# DUF4177 domain-containing protein from *Hymenobacter*: antibody Fv design rounds

Target, DUF4177 domain-containing protein: MFKYFTFSLLLLLSTPGYTTPAVAKATAPATATEQYCIVNAVGQADGKAAIKLVVGNRYISGQLMEAAQVNSCSYEVDALNYLATCGWQVISIVPYQFEQGPGTRYILRRVAQ

Starting antibody Fv, heavy then light, each chain numbered sequentially: VH: EVQLVESGGGLVKPGGSLRLSCAASGFTFSNNLMNWVRQAPGKGLEWVGRIGIGSNSGPTDYAAPVKGRFTISRDDSKNTLYLQMNSLKSEDTAVYYCTTYIVRGGRGSLEAYWGQGTLVTVSS VL: QSVLTQPPSVSGAPGQRVTISCTGSSSNIGGVIEFYWYQQLPGTAPKLIIYGDNERPSGVPDRFSASKSGPSASLAITGLQAEDEADYYCQSLSIDQNHLLVFGTGTKVTVL

The two are predicted to dock like this:
């Protein structure tokens, strides 16, 4: 039983009347919680990038370790491949002008169940 | 099954050098940031440094007491992490662990894995 | 760099609650801090028991819990058992300090 799925998050999803009475069985299935993160990549010499996972004020539990992994990457593809193993899916790729220079902003989505 | 196995520890004189290895299996080694952590006998845990993804040479970061003396590298083709320790001092005497964090199953659950450690003794 | 201070030891009788504080000597006001807790049984490698605000890896009993307030964190062990006698370490991760992993000074838990 290695699925220690986000127990605190799952508890929040499962506690407050999330599943309605039997009459609600005729309604749409319970909606899974969607999570988002942003990866900013500022271009550098030799095809490398300065890569940052953007963390909000209300961060997802464990997200700082994901950020440490992502921020340790020199290449964008390595960061994205790592995040894919964490369940993240890229949904938008935006050319972006950062204060430090031109780069790319990635928007990613994950379903927390 | 994730496994991390350190080796290369032993007795060395001050000013000497030693290279530690950490053999990894049971996960995609090339996709994971790797850390070295040490523990002096009877003392607490101390982070030594880390190496990121995408290159055998870095990027790396080090704790202040070892910066400039220790070098972390990796060989993704051999699933092996290395710690080159130069200019060793008596205060470097410790059990050295390799460790990593793995997010499992796309649910955001986090697991930490540690090897059994390898003892480095720096003594004249 | 930063130091996380823990009491050197705490003790409790079987069935009781003990708490372990983890207090930063400095903090990164602009940074995000996340805390991890490890249990180290004698002669073994540390084991992760808490990550994030209060998440438990698979196999860690729910009598272990944690909280944080700014640069400080606390571990609670309820229903204290003989096998809980071990050394406990907090660890912080701050994004703004170049992702440095800082361990606390360690706390020995003794079961009376």
């Amino acid at each position: 039983m290695f699925k220690y799925f986000t127990f605190s998050l799952l508890l929040l999803l499962s506690t407050p009347g999330y599943t309605t009475p039997a009459v609600a069985k005729a309604t749409a299935p319970a909606t899974a919680t969607e999570q988002y993160c942003i990866v900013n990549a500022v271009g550098q010499a030799d095809g490398k990038a300065a890569i940052k996972l953007v963390v909000g004020n209300r961060y997802i539990s464990g997200q700082l370790m994901e950020a440490a992994q992502v921020n340790s990457c020199s290449y964008e593809v390595d960061a994205l491949n790592y995040l894919a193993t964490c369940g993240w899916q890229v949904i938008s790729i935006v050319p972006y002008q950062f204060e430090q220079g031109p780069g790319t902003r990635y928007i990613l989505r994950r379903v927390a169940q | 099954e994730v496994q991390l196995v350190e080796s290369g520890g032993g007795l060395v004189k001050p000013g000497g050098s030693l290279r530690l290895s950490c053999a990894a299996s049971g996960f995609t080694f090339s996709n994971n940031l790797m850390n070295w952590v040490r523990q002096a006998p009877g003392k607490g845990l101390e982070w030594v440094g880390r190496i990121g993804i995408g290159s055998n040479s870095g990027p790396t970061d080090y704790a202040a007491p070892v910066k400039g003396r220790f070098t972390i590298s990796r060989d993704d083709s051999k699933n092996t992490l290395y710690l080159q320790m130069n200019s060793l001092k008596s205060e470097d005497t410790a059990v050295y662990y390799c460790t990593t964090y793995i997010v499992r199953g796309g649910r955001g659950s986090l697991e930490a894995y540690w090897g059994q450690g390898t003892l480095v003794t720096v003594s004249s | 760099q930063s130091v996380l201070t823990q009491p050197p030891s705490v003790s409790g009788a079987p069935g009781q609650r003990v708490t372990i504080s983890c207090t930063g000597s400095s903090s990164n006001i602009g940074g995000v801090i996340e805390f991890y807790w490890y249990q180290q049984l004698p002669g073994t490698a540390p084991k992760l028991i808490i990550y994030g605000d209060n998440e438990r890896p698979s196999g860690v009993p729910d009598r272990f819990s944690a909280s944080k307030s700014g640069p400080s964190a606390s571990l609670a062990i309820t229903g204290l058992q003989a096998e809980d006698e071990a050394d406990y370490y907090c660890q912080s991760l701050s994004i703004d300090q170049n992702h440095l992993l800082v361990f606390g000074t360690g706390t020995k838990v003794t079961v009376l």

Every structure and every binding effect described here was computed, not measured in a laboratory.

## Round 1: heavy Arg104Lys / light Glu34Ile / light Tyr36Lys

Heavy Arg104, in CDR-H3, had no steady contact with the target. Light Glu34, in CDR-L1, packed against target Tyr59, Gly62 and Leu64, and its side chain hydrogen-bonded to the backbone of Gly62. Light Tyr36, also in CDR-L1, packed on target Met65.

Together the mutations were predicted to be strongly harmful, and the baseline stayed as it was. The model could not place the variant reliably, so there were no new contacts to read. One plausible factor is that isoleucine cannot replace glutamate's hydrogen bond, but the three changes were not separated.

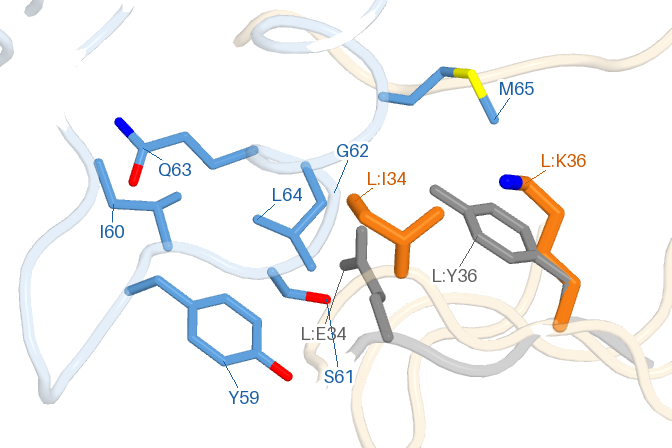
Light Glu34Ile and Tyr36Lys, laid onto the earlier design's pose, near target Tyr59, Gly62, Leu64 and Met65; old side chains are gray, new ones orange and target residues blue. In every panel, a dashed line is a polar contact in that particular model; the discussion ignores those that don't recur across predictions.

## Round 2: heavy Tyr101Met / light Tyr36Ser

This round changed two tyrosines, heavy Tyr101 in CDR-H3 and light Tyr36 in CDR-L1. Both packed on target Met65.

The model predicted the pair to be harmful, and the baseline was kept. No dependable arrangement emerged for either new residue. Both mutations removed an aromatic ring beside Met65, which may explain the loss, though not which ring mattered more.

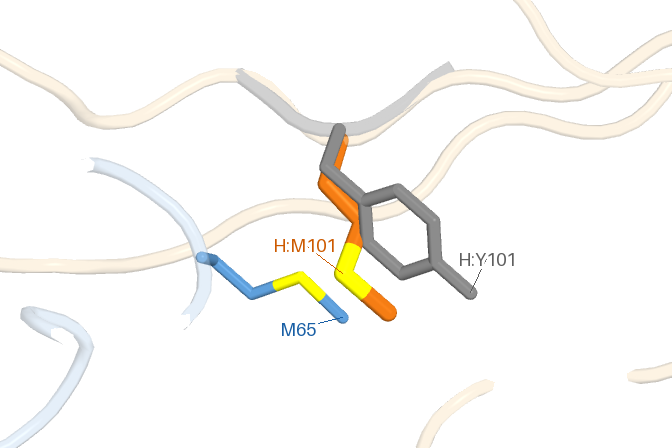
Heavy Tyr101Met beside target Met65.

## Round 3: light Leu93Ala

Light Leu93, in CDR-L3, packed on target Leu64 and Met65.

Shortening it was predicted to be harmless, with binding about level with the baseline, which did not change. Ala93 only grazed Leu64. Elsewhere, light Ile95 gained packing on target Val55 and light Leu101 on target Met65, and these greasy contacts may have made up for the smaller side chain.

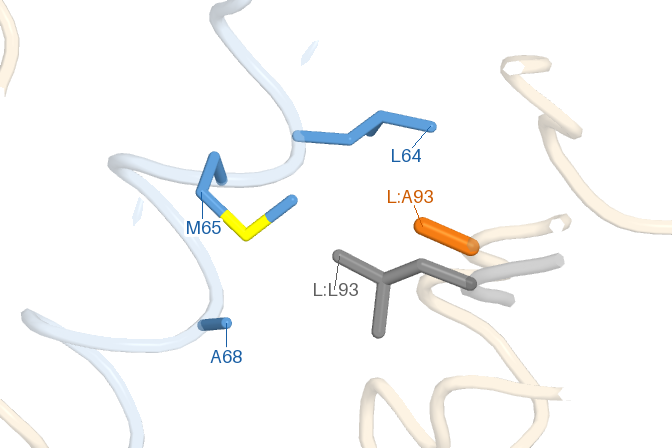
Light Leu93Ala near target Leu64, Met65 and Ala68.

## Round 4: heavy Gly54Arg / heavy Arg107Tyr / light Glu34Tyr

Heavy Gly54, in CDR-H2, lightly touched target Tyr75 and Asp78. The side chain of heavy Arg107, in CDR-H3, hydrogen-bonded to the backbone of target Gln113. Light Glu34 still had its contacts with Tyr59, Gly62 and Leu64.

A large harmful effect was predicted for this trio, so none of it was carried forward. The interface could not be modelled with confidence. Tyrosine at light 34 is bulkier than glutamate and lacks its charge, which may have hurt, but the heavy-chain mutations could also have contributed.

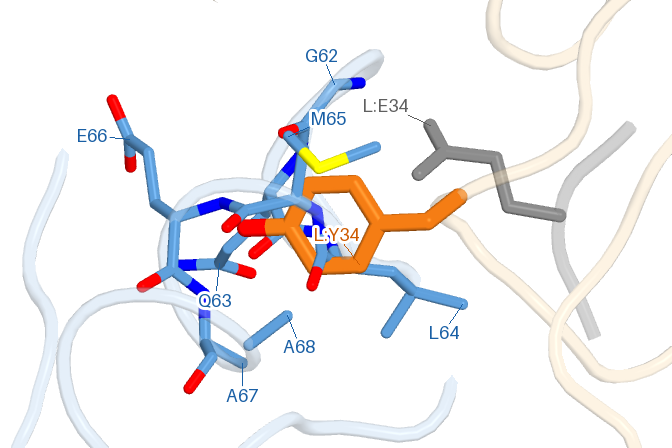
Light Glu34Tyr, laid onto the earlier design's pose, near target Gly62, Leu64, Met65 and Ala68.

## Round 5: heavy Leu33Glu / heavy Gly52Ser / heavy Gly106Leu

Heavy Leu33, in CDR-H1, packed on target Gln69 and hydrogen-bonded to it through its own backbone. Heavy Gly52, in CDR-H2, brushed target Ser72, and heavy Gly106, in CDR-H3, brushed target Cys86, Gly87 and Val111.

As a set, these were predicted to be harmful, and the baseline stood. No trustworthy new contacts were available. Leu33Glu put a charge where a greasy side chain had packed, a possible cause, but the round cannot apportion the damage.

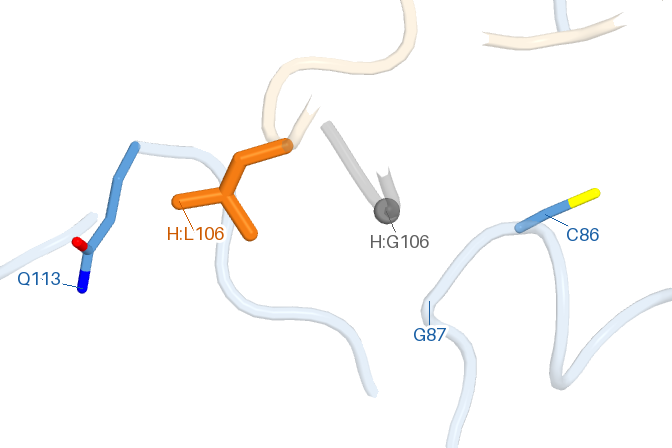
Heavy Gly106Leu, laid onto the earlier design's pose, near target Cys86, Gly87 and Gln113.

## Round 6: light Arg56Thr / light Ser58Tyr

Both residues belong to CDR-L2, and neither held a steady contact with the target.

Swapping them was predicted to be neutral, and the baseline remained in place. Thr56 and Tyr58 made no steady contact either, which fits the flat result. The one gain was light Ile95 packing on target Val55.

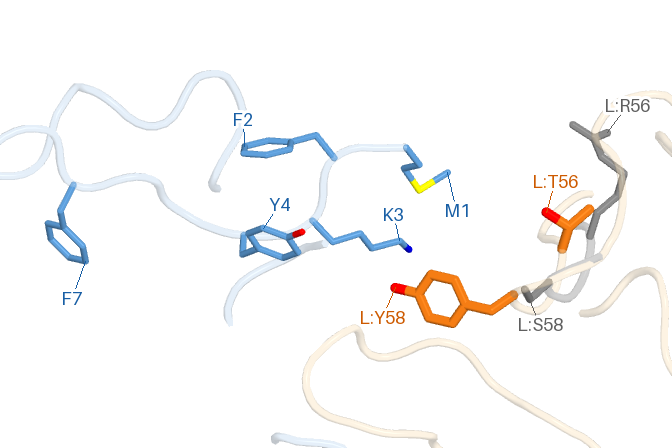
Light Ser58Tyr and Arg56Thr, with target Met1, Phe2, Lys3, Tyr4 and Phe7.

## Round 7: heavy Asn31Asp / heavy Arg107Lys / light Glu34Asn

Heavy Asn31, in CDR-H1, skimmed target Gln69, Tyr82 and Thr85. Heavy Arg107 hydrogen-bonded through its side chain to the backbone of Gln113, and light Glu34 did the same to the backbone of Gly62.

The combination was predicted to be severely harmful, leaving the baseline untouched. Once more, the model settled on no reliable placement. Asparagine is polar but shorter than glutamate and uncharged, so it may not have served in its place. The heavy-chain changes remain possible contributors.

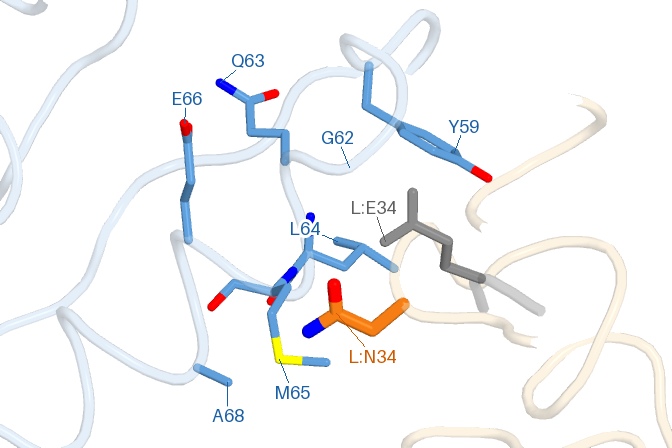
Light Glu34Asn, laid onto the earlier design's pose, near target Tyr59, Gly62, Leu64 and Met65.

## Round 8: heavy Asn31Phe

Here heavy Asn31, with its light touches on target Gln69, Tyr82 and Thr85, was changed alone.

Phenylalanine was predicted to be harmless but no improvement, and the baseline kept its asparagine. Phe31 packed on Thr85, while heavy Ile53 gained contacts with Gln69, Ser72 and Tyr82. Against that, heavy Val103 lost its packing on Cys86 and light Glu34 its packing on Gly62. Gains and losses may simply have balanced.

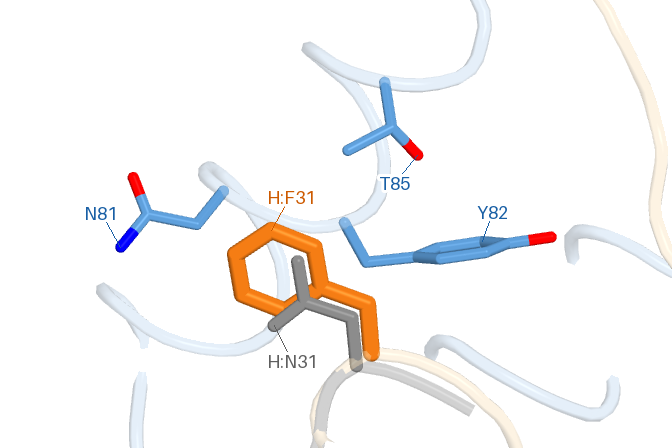
Heavy Asn31Phe near target Asn81, Tyr82 and Thr85.

## Round 9: heavy Leu33Ile / heavy Gly52Asn

Heavy Leu33 packed on target Gln69 and bonded to it through its backbone; heavy Gly52 only grazed Ser72.

Little change was predicted from this pair, which counted as harmless and was not adopted. Ile33 kept both Gln69 contacts, as expected for a greasy residue of similar size. Asn52 packed on Ser72 and its side chain hydrogen-bonded to the backbone of Gln69, but heavy Ile53 lost packing on Cys73 and heavy Pro59 on Ser72.

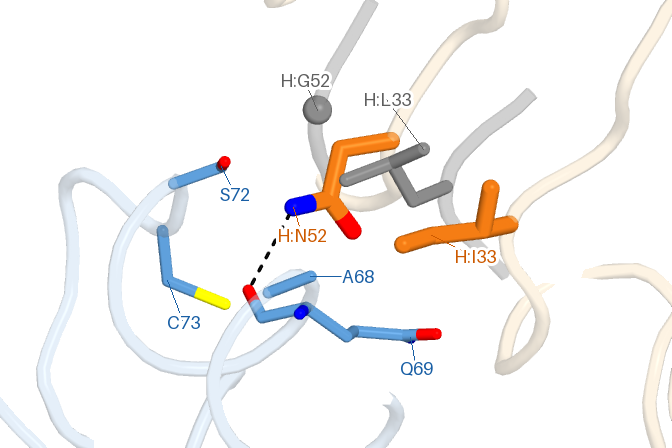
Heavy Leu33Ile and Gly52Asn near target Ala68, Gln69, Ser72 and Cys73.

## Round 10: heavy Gly108Asn / light Ser58Phe

Heavy Gly108, in CDR-H3, lightly touched target Arg110. Light Ser58 had no steady contact.

The prediction was again neutral, and the baseline did not move. Asn108 made only light touches, to Gln35, Arg110, Ala112 and Gln113, and Phe58 found nothing steady. Light Gly52 gained a backbone hydrogen bond to Ser61. With so little new contact at the mutated positions, a flat result is unsurprising.

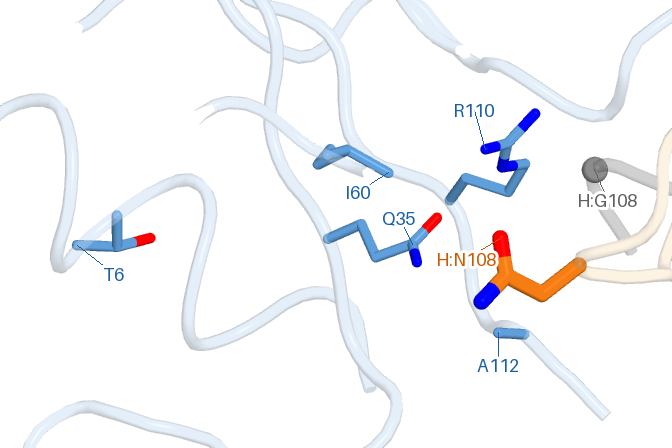
Heavy Gly108Asn near target Gln35, Ile60, Arg110 and Ala112.

## Round 11: heavy Pro59Lys

Heavy Pro59, in CDR-H2, packed on target Ser72.

Replacing it with lysine was predicted to be helpful, and Lys59 joined the baseline. It still packed on Ser72, added a backbone-to-backbone hydrogen bond there, and reached the backbones of Asn71 and Cys73 with its side chain. Heavy Ile53 and Ser57 also gained backbone hydrogen bonds, to Ser72 and Ser74. The likely reason is that lysine's long, polar side chain can form hydrogen bonds that proline's cannot.

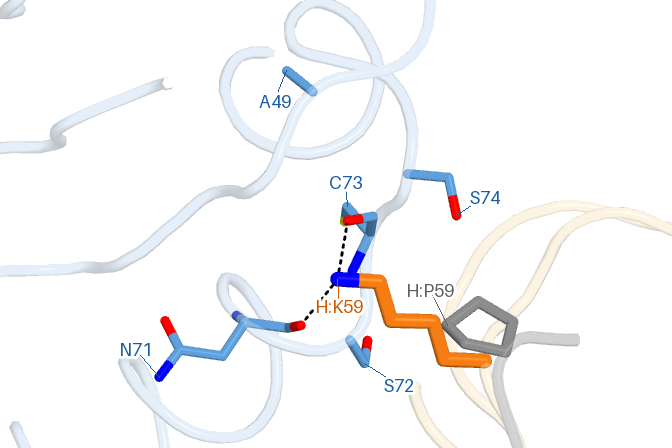
Heavy Pro59Lys near target Asn71, Ser72, Cys73 and Ser74.

## Round 12: heavy Leu33Phe / heavy Ile53Pro / heavy Lys59Pro

This round returned position 59 to proline and changed two neighbors. Leu33 packed on and bonded to target Gln69; Ile53, in CDR-H2, packed on Cys73 and Tyr82 and hydrogen-bonded to Ser72 through its backbone; Lys59 held Asn71, Ser72 and Cys73.

The triple change was predicted to be harmful, so the baseline kept Leu33, Ile53 and Lys59. Phe33 still packed on Gln69 without the backbone bond, while Pro53 and Pro59 barely met the target. Losing Lys59 probably contributed, given round 11; the shares of the other two are unknown.

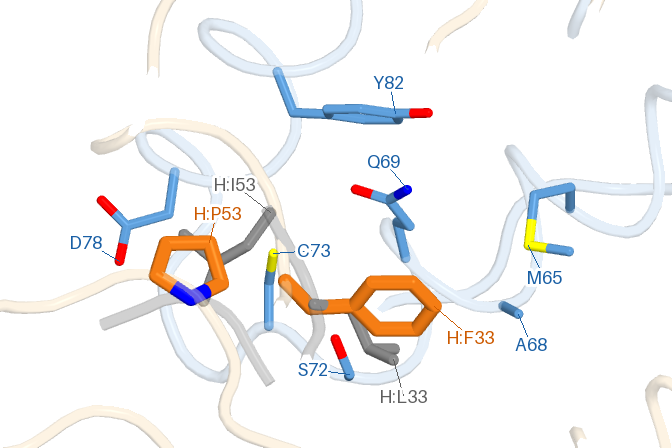
Heavy Leu33Phe and Ile53Pro near target Gln69, Ser72, Cys73, Asp78 and Tyr82.

## Round 13: light Ile33Phe / light Asn98Leu

Light Ile33, in CDR-L1, slightly touched target Leu64, and light Asn98, in CDR-L3, had no steady contact.

Neither benefit nor harm was predicted overall, and the baseline was retained. Phe33 made only light touches to Tyr59 and Leu64. Leu98 packed on Leu64, Ala67 and Ala68, but heavy Lys59 lost its backbone-to-backbone bond with Ser72 and heavy Val103 its packing on Met65. Those losses may have offset the new greasy contact.

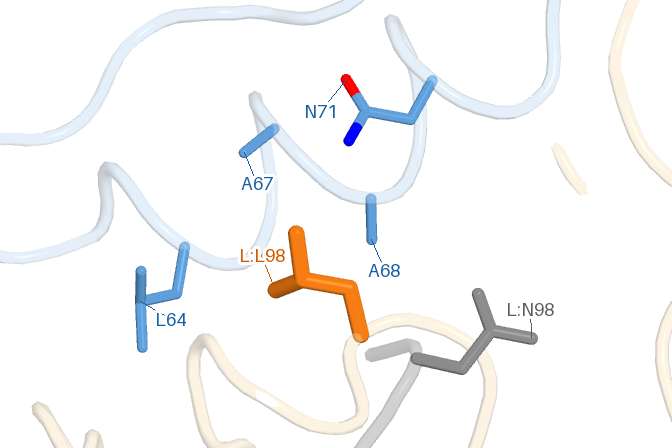
Light Asn98Leu near target Leu64, Ala67, Ala68 and Asn71, with the old binder laid onto the new pose.

## Round 14: heavy Ser55His / light Ile33Phe / light His99Phe

Heavy Ser55, in CDR-H2, had no steady contact. Light Ile33 grazed target Leu64, while light His99, in CDR-L3, packed on Ala67 and Ala68 and hydrogen-bonded to Asn71.

This set was predicted to be helpful, and all three mutations entered the baseline. His55 packed on Tyr75 and Asp78 and hydrogen-bonded to Asp78. Phe99 packed on Leu64, Ala67, Ala68 and Asn71, giving up the hydrogen bond; Phe33 still made only light touches. Histidine's polar ring suits acidic Asp78, and phenylalanine suits the greasy patch, but the credit cannot be divided.

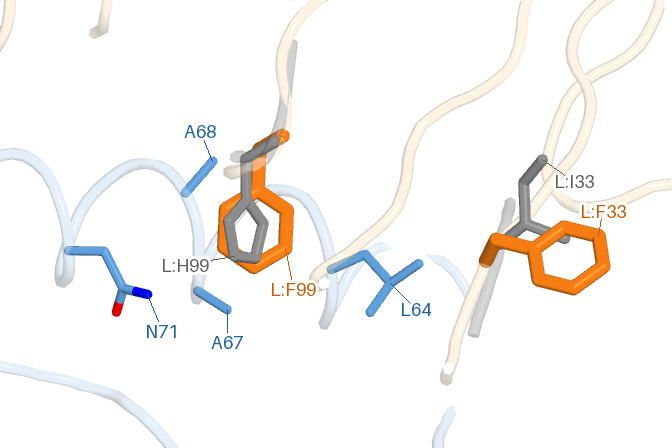
Light His99Phe and Ile33Phe near target Leu64, Ala67, Ala68 and Asn71.

## Round 15: heavy Gly106Asn / heavy Arg107Tyr

In the current baseline, heavy Gly106 lightly touched target Gln35, Ile60 and Arg110, and heavy Arg107 touched Ile60, Ser61 and Gln113 just as lightly.

Changing both was predicted to be helpful, and both were carried forward. Asn106 packed on Arg110, bonded to it through its backbone, and hydrogen-bonded through its side chain to the backbone of Val111. Tyr107 made only light touches, to Ala28, Ile60 and Ser61. Asparagine's polar side chain, absent in glycine, may explain the gain, though the pair was not split.

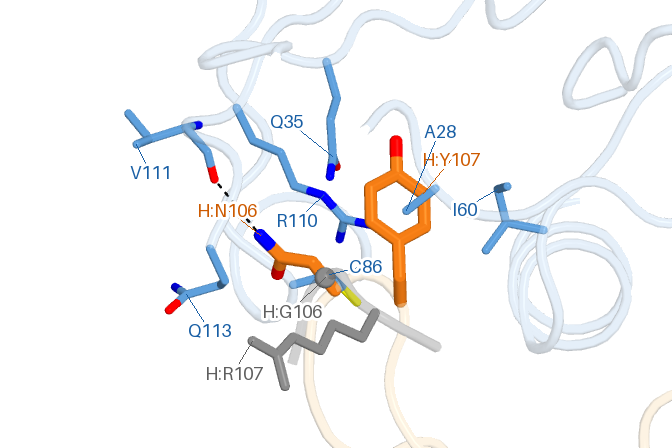
Heavy Gly106Asn and Arg107Tyr near target Gln35, Ile60, Arg110, Val111 and Gln113.

## Round 16: light Gly52Phe

Light Gly52, in CDR-L2, formed a backbone hydrogen bond to target Lys25.

Phenylalanine was predicted to be profoundly harmful there, and the baseline kept its glycine. The model no longer gave a dependable interface. As this was the only mutation, the effect belongs to it; a large ring probably crowds a spot where glycine has no side chain.

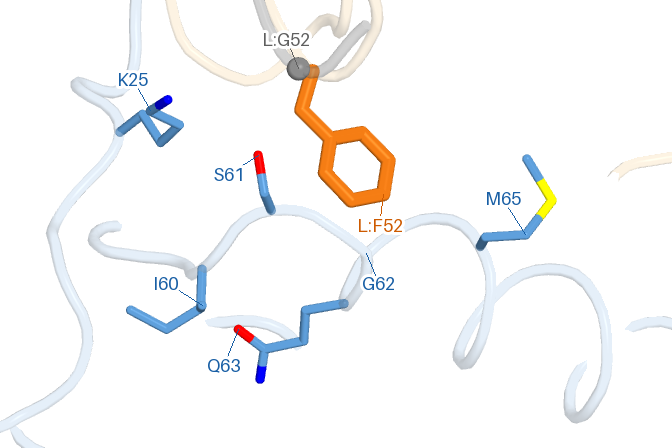
Light Gly52Phe, laid onto the earlier design's pose, near target Lys25, Ile60, Ser61 and Met65.

## The final design

The best design overall was the baseline from round 15, carrying heavy Ser55His, Pro59Lys, Gly106Asn and Arg107Tyr with light Ile33Phe and His99Phe. It was predicted to bind far better than the start, with moderate confidence in its modelled interface.

Final antibody Fv, heavy then light: VH: EVQLVESGGGLVKPGGSLRLSCAASGFTFSNNLMNWVRQAPGKGLEWVGRIGIGHNSGKTDYAAPVKGRFTISRDDSKNTLYLQMNSLKSEDTAVYYCTTYIVRGNYGSLEAYWGQGTLVTVSS VL: QSVLTQPPSVSGAPGQRVTISCTGSSSNIGGVFEFYWYQQLPGTAPKLIIYGDNERPSGVPDRFSASKSGPSASLAITGLQAEDEADYYCQSLSIDQNFLLVFGTGTKVTVL

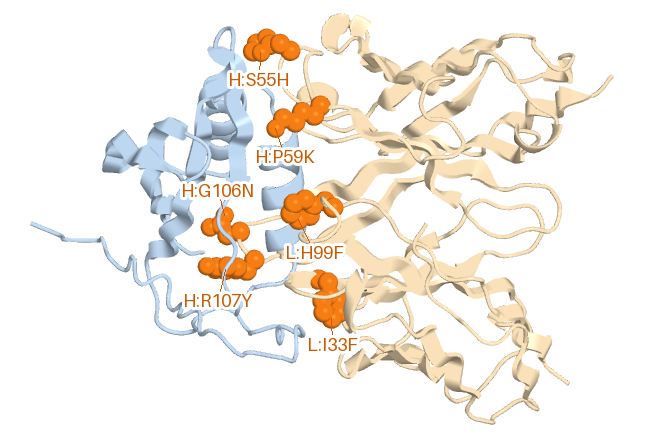
The whole final complex, with the target pale blue, the binder pale orange, and side chains that differ from the start shown as orange spheres.

## What this target wants from a binder

The predictions favor a heavy chain that reads the target's Gln69 to Asp78 stretch with mixed chemistry. Position 33 should stay greasy and mid-sized: leucine and isoleucine performed alike, while glutamate and phenylalanine appeared only in harmful sets. Isoleucine at 53 is worth keeping, and lysine at 59 has the clearest support. Histidine at 55 looks suited to Asp78, and asparagine at 106 to the Arg110 and Val111 edge, though each arrived with other mutations.

On the light chain, phenylalanine at 99 appears to suit the patch around Leu64, Ala67 and Ala68, again without isolated proof. Glutamate at 34 deserves caution: isoleucine, tyrosine and asparagine there all belonged to strongly harmful combinations. Tyrosines at heavy 101 and light 36, beside Met65, are also safer kept. Position 93 tolerated alanine, and light 58, away from steady contact, showed no benefit from aromatic rings.

The firmest warning is against bulk at light 52, where glycine should remain. Proline at heavy 59 is best avoided too, since it gives up the hydrogen bonds modelled for lysine.